The target is a FeoC-type helix-turn-helix domain from a transcriptional regulator of Sutterella sp. AM11-39.

Target sequence: MSLLMDIQDYLRRYGTATQPELAQQFRTTFEMVEMVAETLRTKGKVRFTKVLPACASGACSGSCAQTPKHDEGKRVPVRVYEWIGTKP

The binder is a nanobody, numbered sequentially along its chain.

Starting sequence: QVQLVESGGGSAQPGGSLRLSCAVSGSGFTVYTSGWFRQAPGKQRELVARINEESGTENYADSVKGRFTISRDNGWNTVYLQSNSLKPEDSAVYYCNVRVLYAGQTGMTDYWGQGTQVTVSS

Modelled complex:
């Protein structure tokens, strides 16, 4: 099946998913996921938000830069896609 | 680790009502989607209702629109399914489902309840 239909069906069934999750689930790239999701967004079927990986509890007054990380790029915002179409 | 506790299932007469509850507990995660699925004998598990936590967007299967209402209590991390005007074809095992994102992870994880039986007499 096409990647577009695969991502659409997944989001319709589960409601939300992250960009890395979709890339891994369908063995594709972040860029391909973004391209597909943009197609769905322009059709009014999907929206997204960006979330940062969680900081230590209560410690984000500059402390996100101090928070230990694994240097895997976890401090880059993660896109969370949300299905907003007419039906699951 | 996420813990799901379902309640509210049981028997009903046609036209009756039941309210299902699913309490979500644990720490270190954010819930992004909460919902209910159901599975009747010999059938595949199907989505009944889902609510997206950030937008509040609700989605319903056609077979339950106008009769079932999903809602949540954000203070208690509990999701409800108010099931009105019940029909014998609504008889199934109902499963609570949540999708969560753990701190430090980039992919969501699904959790499922053990299921609660709803039986509507014919």
């Amino acid at each position: 099946m096409s990647l577009l239909m695969d991502i659409q069906d997944y989001l319709r069934r589960y409601g939300t998913a992250t960009q890395p999750e979709l890339a891994q689930q369908f063995r594709t790239t972040f860029e391909m996921v973004e391209m597909v999701a943009e197609t769905l967004r322009t059709k009014g079927k999907v929206r997204f938000t960006k979330v940062l990986p969680a900081c230590a509890s209560g410690a984000c007054s500059g402390s996100c830069a101090q928070t230990p990380k694994h240097d895997e790029g976890k401090r880059v915002p993660v896109r969370v896609y949300e299905w907003i179409g007419t039906k699951p | 680790q996420v813990q799901l506790v379902e309640s509210g299932g049981g028997s009903a007469q046609p036209g009756g009502s039941l309210r299902l509850s699913c309490a979500v507990s644990g720490s270190g995660f954010t819930v992004y989607t909460s919902g209910w699925f159901r599975q009747a004998p010999g059938k595949q598990r199907e989505l009944v209702a889902r609510i997206n936590e950030e937008s509040g967007t609700e989605n319903y299967a056609d077979s339950v629109k106008g009769r079932f209402t999903i809602s949540r209590d954000n203070g208690w991390n509990t999701v409800y399914l108010q099931s009105n005007s019940l029909k014998p074809e609504d008889s199934a095992v109902y499963y609570c489902n949540v999708r969560v994102l753990y701190a430090g992870q980039t992919g969501m994880t699904d959790y499922w309840g053990q299921g609660t039986q709803v039986t509507v007499s014919s």

The site spans the target's helical residues around Y14 and E21, strands carrying T16, T18, V80 and E82, and loops around P53 and P88. All structures and outcomes here come from computed predictions of the interface, not from measurements. Each step is compared with the working design, the best so far, and swaps are always in the binder.

## Step 1: position 32

Y32->L replaces a CDR1 tyrosine lying against the target's T16 and V80. The swap is predicted to diminish binding. No reliable pose emerges, and leucine may cover this strand surface less well than a broad ring.

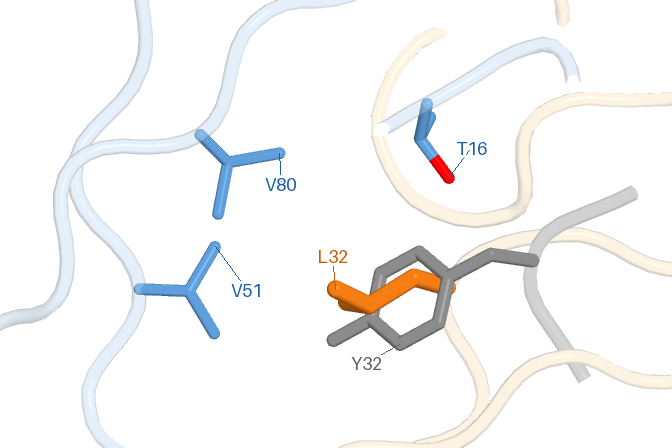
Y32->L near target T16, V51 and V80, with the old side chain gray, the new one orange and target residues blue. The close-ups each come from a single predicted structure, whose polar contacts are dashed; a bond that most other predictions lack is treated as absent in the text.

## Step 2: position 101

L101->F enlarges a CDR3 leucine that only grazes the target's T18 and V51. The variant is expected to be a much weaker binder. It has no dependable pose, and such light contacts don't explain so large a loss.

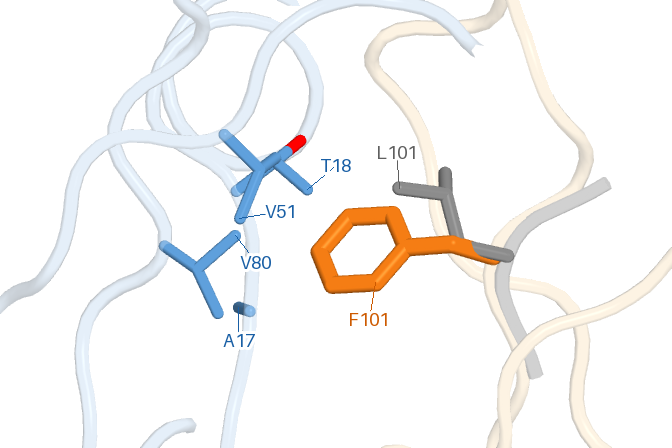
L101->F, overlaid on the earlier pose, near target A17, T18, V51 and V80.

## Step 3: position 57

T57->H changes a CDR2 threonine that brushes the target's E82, W83 and I84. This is predicted to be beneficial. Histidine rests against I84, probably because its ring reaches a hydrophobic surface that threonine barely could. H57 joins the working design.

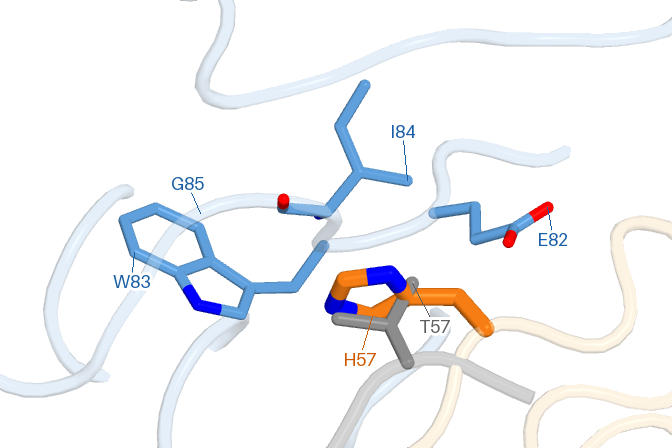
T57->H beside target E82, W83, I84 and G85.

## Step 4: positions 101 and 106

L101->F comes with T106->V. L101 skims the target's T18, V51 and A56, while T106 contacts P20 and V78 and hydrogen-bonds through its backbone to T18. The pair is predicted to diminish binding sharply, leaving no trustworthy pose. Phenylalanine alone was already very costly, so we learn little about valine.

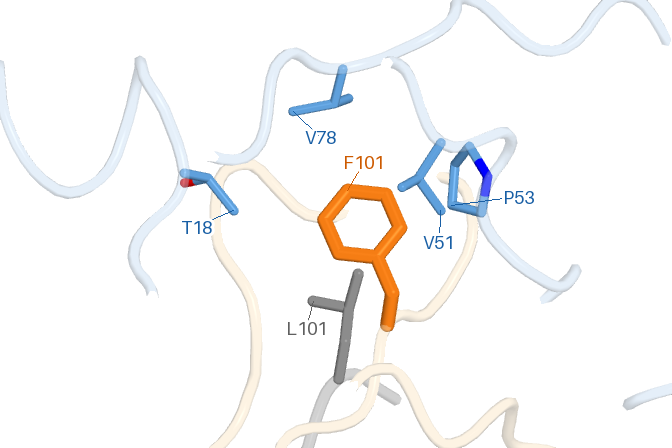
L101->F near target T18, V51, P53 and V78.

## Step 5: position 108

M108->L alters a CDR3 methionine spread over the target's T16, A17, T18 and V80, its backbone bonded to E21. The swap is predicted to be neutral. Leucine keeps all but V80, apparently enough hydrophobic cover, although the binder's N52 also loses its hydrogen bond to target E82. M108 stays.

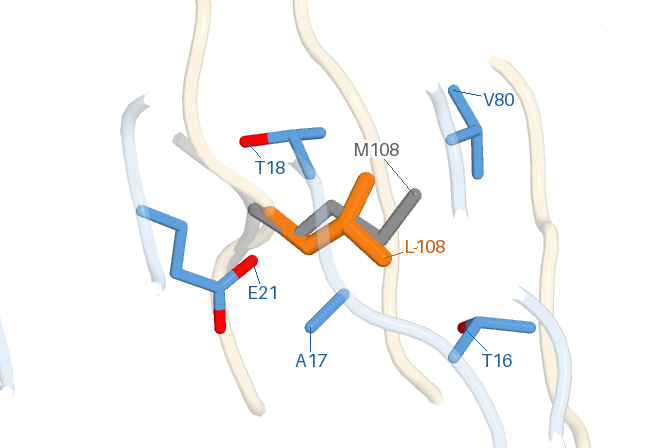
M108->L among target T16, A17, T18, E21 and V80.

## Step 6: position 105

Q105->I replaces a CDR3 glutamine in marginal contact with the target's P53. The result is a poorer predicted binder. Isoleucine finds no lasting partner. The binder's Y32, L101 and Y102 gain contacts with target V51, P53 and A56, but Y32 leaves T16 and V80, and M108 leaves T18. That shift away from the strands may be the cost.

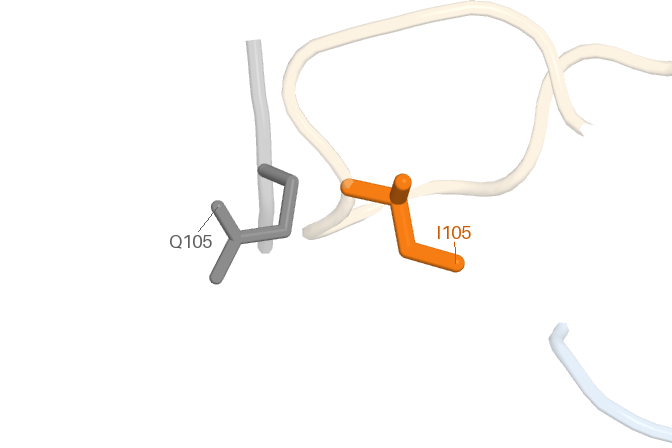
Q105->I, with no target residue close enough to draw.

## Step 7: position 101

L101->I moves the branch point of the leucine that lightly touches the target's T18, V51 and A56. This is predicted to be strongly deleterious, and no convincing pose remains. Since both a larger residue and an isomer fare badly, I suspect leucine's particular shape supports the CDR3 conformation.

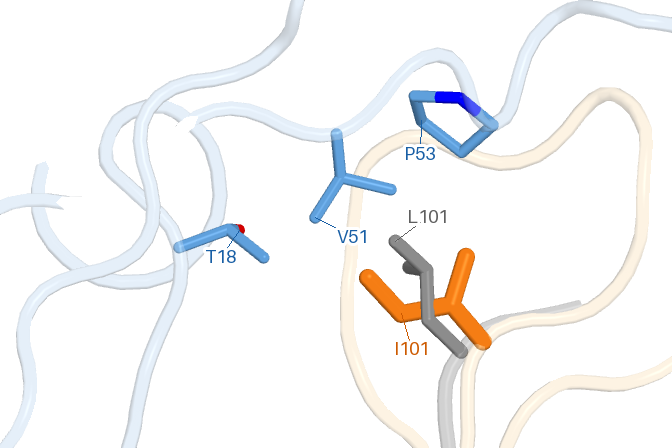
L101->I near target T18, V51 and P53.

## Step 8: positions 50 and 55

R50->K and S55->N both fall in CDR2. R50 hydrogen-bonds to the target's R12 backbone and lies along Y14 and G15, while S55 hydrogen-bonds to E82. Together they give a far poorer predicted binder. The pose is unresolved. Either hydrogen bond may depend on side-chain geometry, but the two swaps cannot be separated.

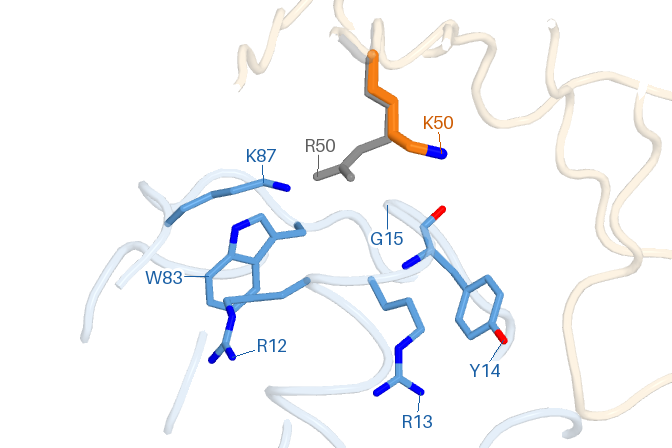
R50->K, overlaid on the earlier pose, near target R12, R13, Y14 and G15.

## Step 9: position 107

G107->I adds a side chain where CDR3 only just meets the target's T18 and E21. The swap is predicted to boost binding. Isoleucine settles against P20, E21 and Q24, likely filling empty space on the helix, where even polar residues offer aliphatic stems for packing. I107 is carried forward.

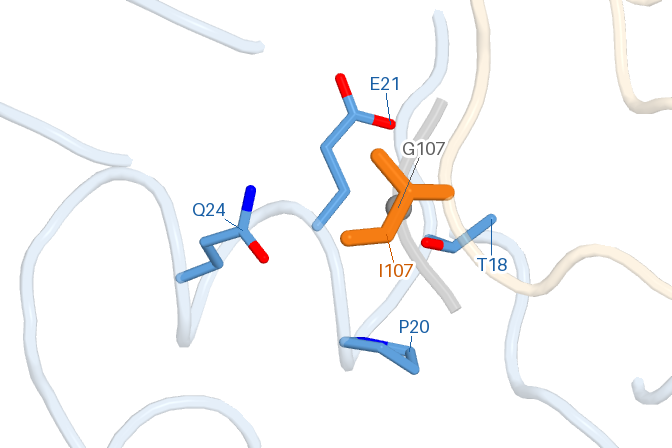
G107->I beside target T18, P20, E21 and Q24.

## Step 10: positions 52 and 54

N52->L and E54->N arrive together in CDR2. N52 contacts the target's E82 and hydrogen-bonds to it and to the W83 backbone, while E54 hardly reaches R47 and T49. The variant is expected to be a stronger binder.

L52 nestles against target G15, T16 and E82, and N54 hydrogen-bonds to T49. The binder's Y32, L47 and S55 pick up target V51, P88 and R47, while its F37 loses R13. New packing and a new hydrogen bond plausibly outweigh the lost bonds, though neither swap can be credited alone. Both enter the working design.

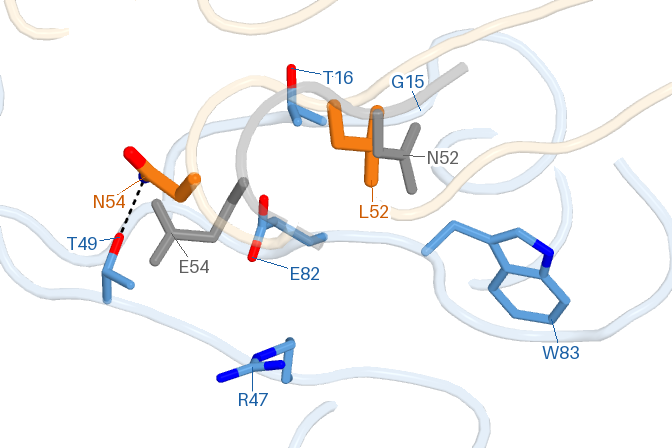
N52->L and E54->N near target G15, T16, R47, T49, E82 and W83.

## Step 11: position 32

Y32->L returns, with the tyrosine now covering the target's T16, V51 and V80. It is predicted to be deleterious. Leucine holds the valines but loses T16. The binder's T33 and G104 lose hydrogen bonds to the target backbone at Y14 and P53, and scattered new CDR3 packing seems not to compensate. The ring's breadth again appears to matter.

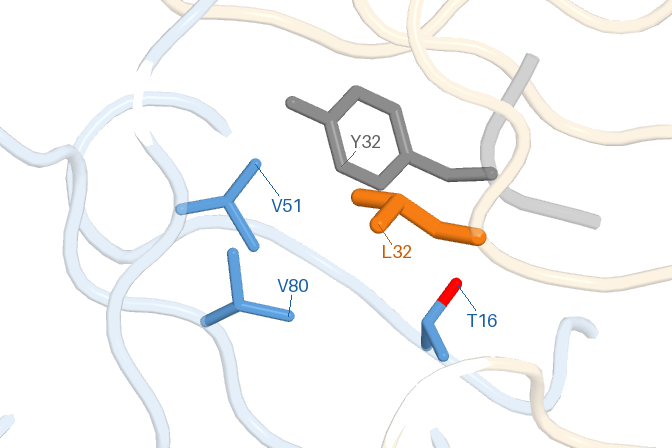
Y32->L beside target T16, V51 and V80.

## Step 12: positions 30 and 108

T30->I accompanies M108->L. In CDR1, T30 hydrogen-bonds to the target backbone at A56 and S57, while M108 covers T16, T18 and V80. Predicted binding is essentially unchanged. I30 keeps the main-chain bond to A56 and trades its hydroxyl's bonds for packing on target A56, S57 and G58, perhaps an even exchange. L108 gives up V80 and gains a backbone bond to E21. Neither is kept.

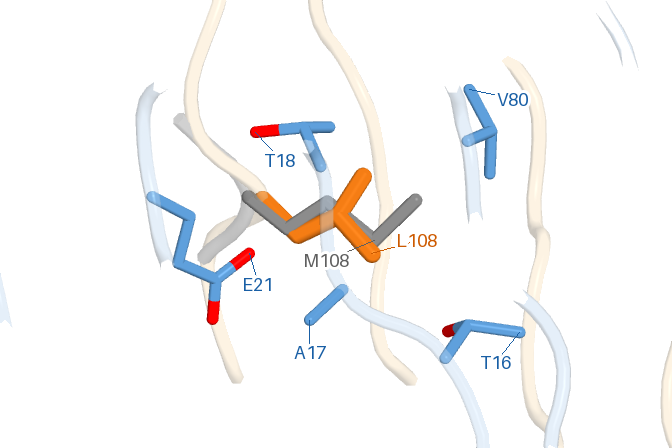
M108->L near target T16, T18, E21 and V80.

## Step 13: position 108

M108->L now comes alone, replacing the methionine over the target's T16, T18 and V80. The swap is predicted to be neutral. Again V80 is lost and the backbone bonds to E21, with small contact gains and losses in the other CDRs. Either hydrophobic side chain seems adequate, and methionine remains.

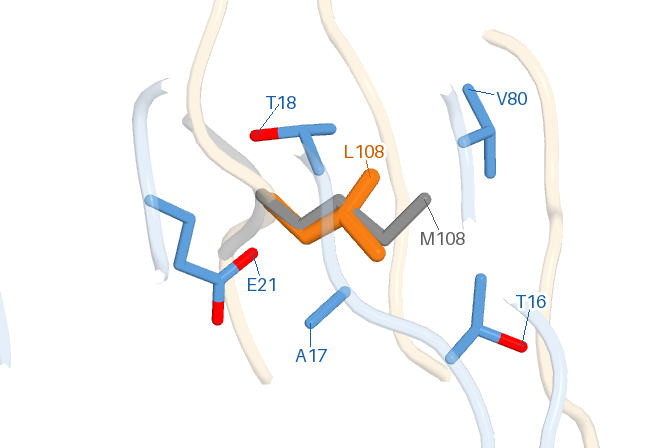
M108->L among target T16, A17, T18, E21 and V80.

## Step 14: position 106

T106->I replaces a threonine touching the target's P20, P53 and V78, its backbone bonded to T18. The variant is expected to bind about as well. Isoleucine retains everything but P53, suggesting that the main-chain bond and branched packing matter more than the hydroxyl. T106 stays.

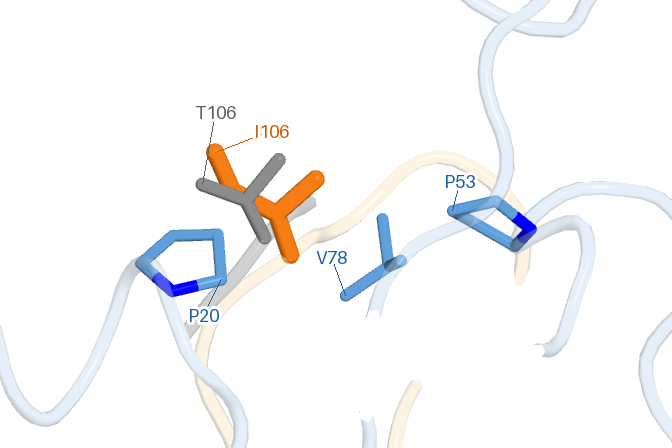
T106->I near target P20, P53 and V78.

## Step 15: position 50

R50->Y changes the arginine that bonds to the target's R12 backbone and touches G15. This makes no real difference to predicted binding. Tyrosine keeps the bond and lies along target R12 through G15, so positive charge appears unnecessary. The binder's F37 and R45 gain contacts around target R13, perhaps offset by losses at its Y32, L47 and L52. R50 is retained.

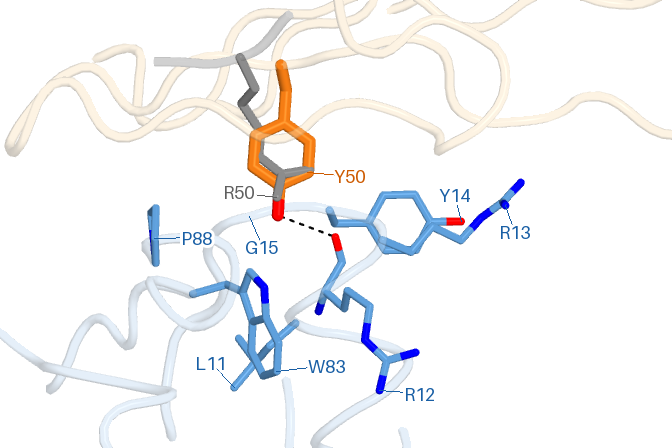
R50->Y beside target R12, R13, Y14 and G15.

## Step 16: position 103

A103->L extends a CDR3 alanine at the fringe of the target's P53, A54 and A56. It is predicted to be neutral. Leucine leans on A54 while the binder's Y32 loses target V51, and this loop edge may be too exposed to reward extra bulk. The swap is dropped.

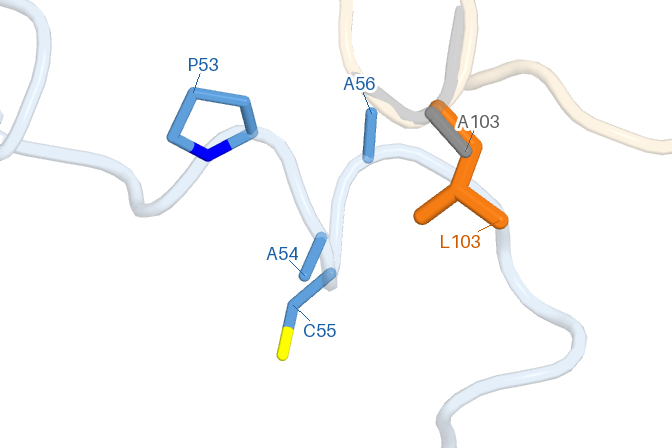
A103->L near target P53, A54, C55 and A56.

## What this target wants

The best design carries T57->H, G107->I, N52->L and E54->N. It is a far better predicted binder than the start, with a moderately confident modelled interface.

Final sequence: QVQLVESGGGSAQPGGSLRLSCAVSGSGFTVYTSGWFRQAPGKQRELVARILENSGHENYADSVKGRFTISRDNGWNTVYLQSNSLKPEDSAVYYCNVRVLYAGQTIMTDYWGQGTQVTVSS

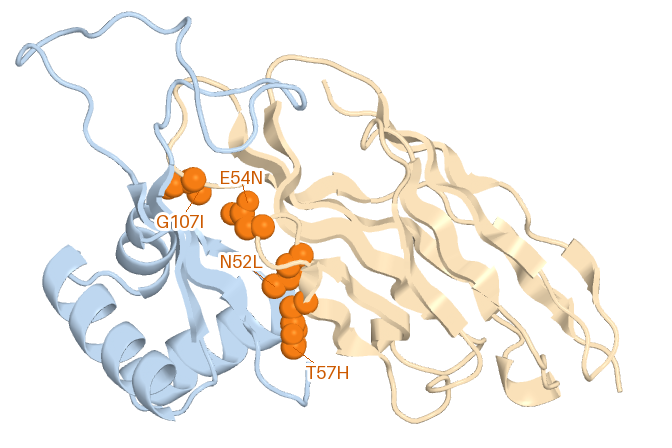
The final complex, target pale blue and binder pale orange, with changed side chains as orange spheres.

The predictions favor broad cover of the target's T16, T18, V51 and V80, with tyrosine at binder position 32 and methionine or leucine at 108. They also favor filling nearby gaps: isoleucine at 107 against the target's P20 helix, histidine at 57 against I84, and leucine at 52 paired with asparagine at 54 along the strands.

Polar anchors surround this packing in the model. The binder's R99 forms a salt bridge with target E21, T33 bonds to T16, and S55 to E82, though none was changed alone. Binder position 50 accepts arginine or tyrosine, both bonding to the target's R12 backbone, and 106 accepts threonine or isoleucine.

The predictions argue against leucine at 32, phenylalanine or isoleucine at 101, isoleucine at 105, and K50 combined with N55. Extra hydrophobic bulk at 30 or 103 shows no predicted gain. Light contact alone is no guide to which residues can change: it describes 57 and 107, but also 101 and 105.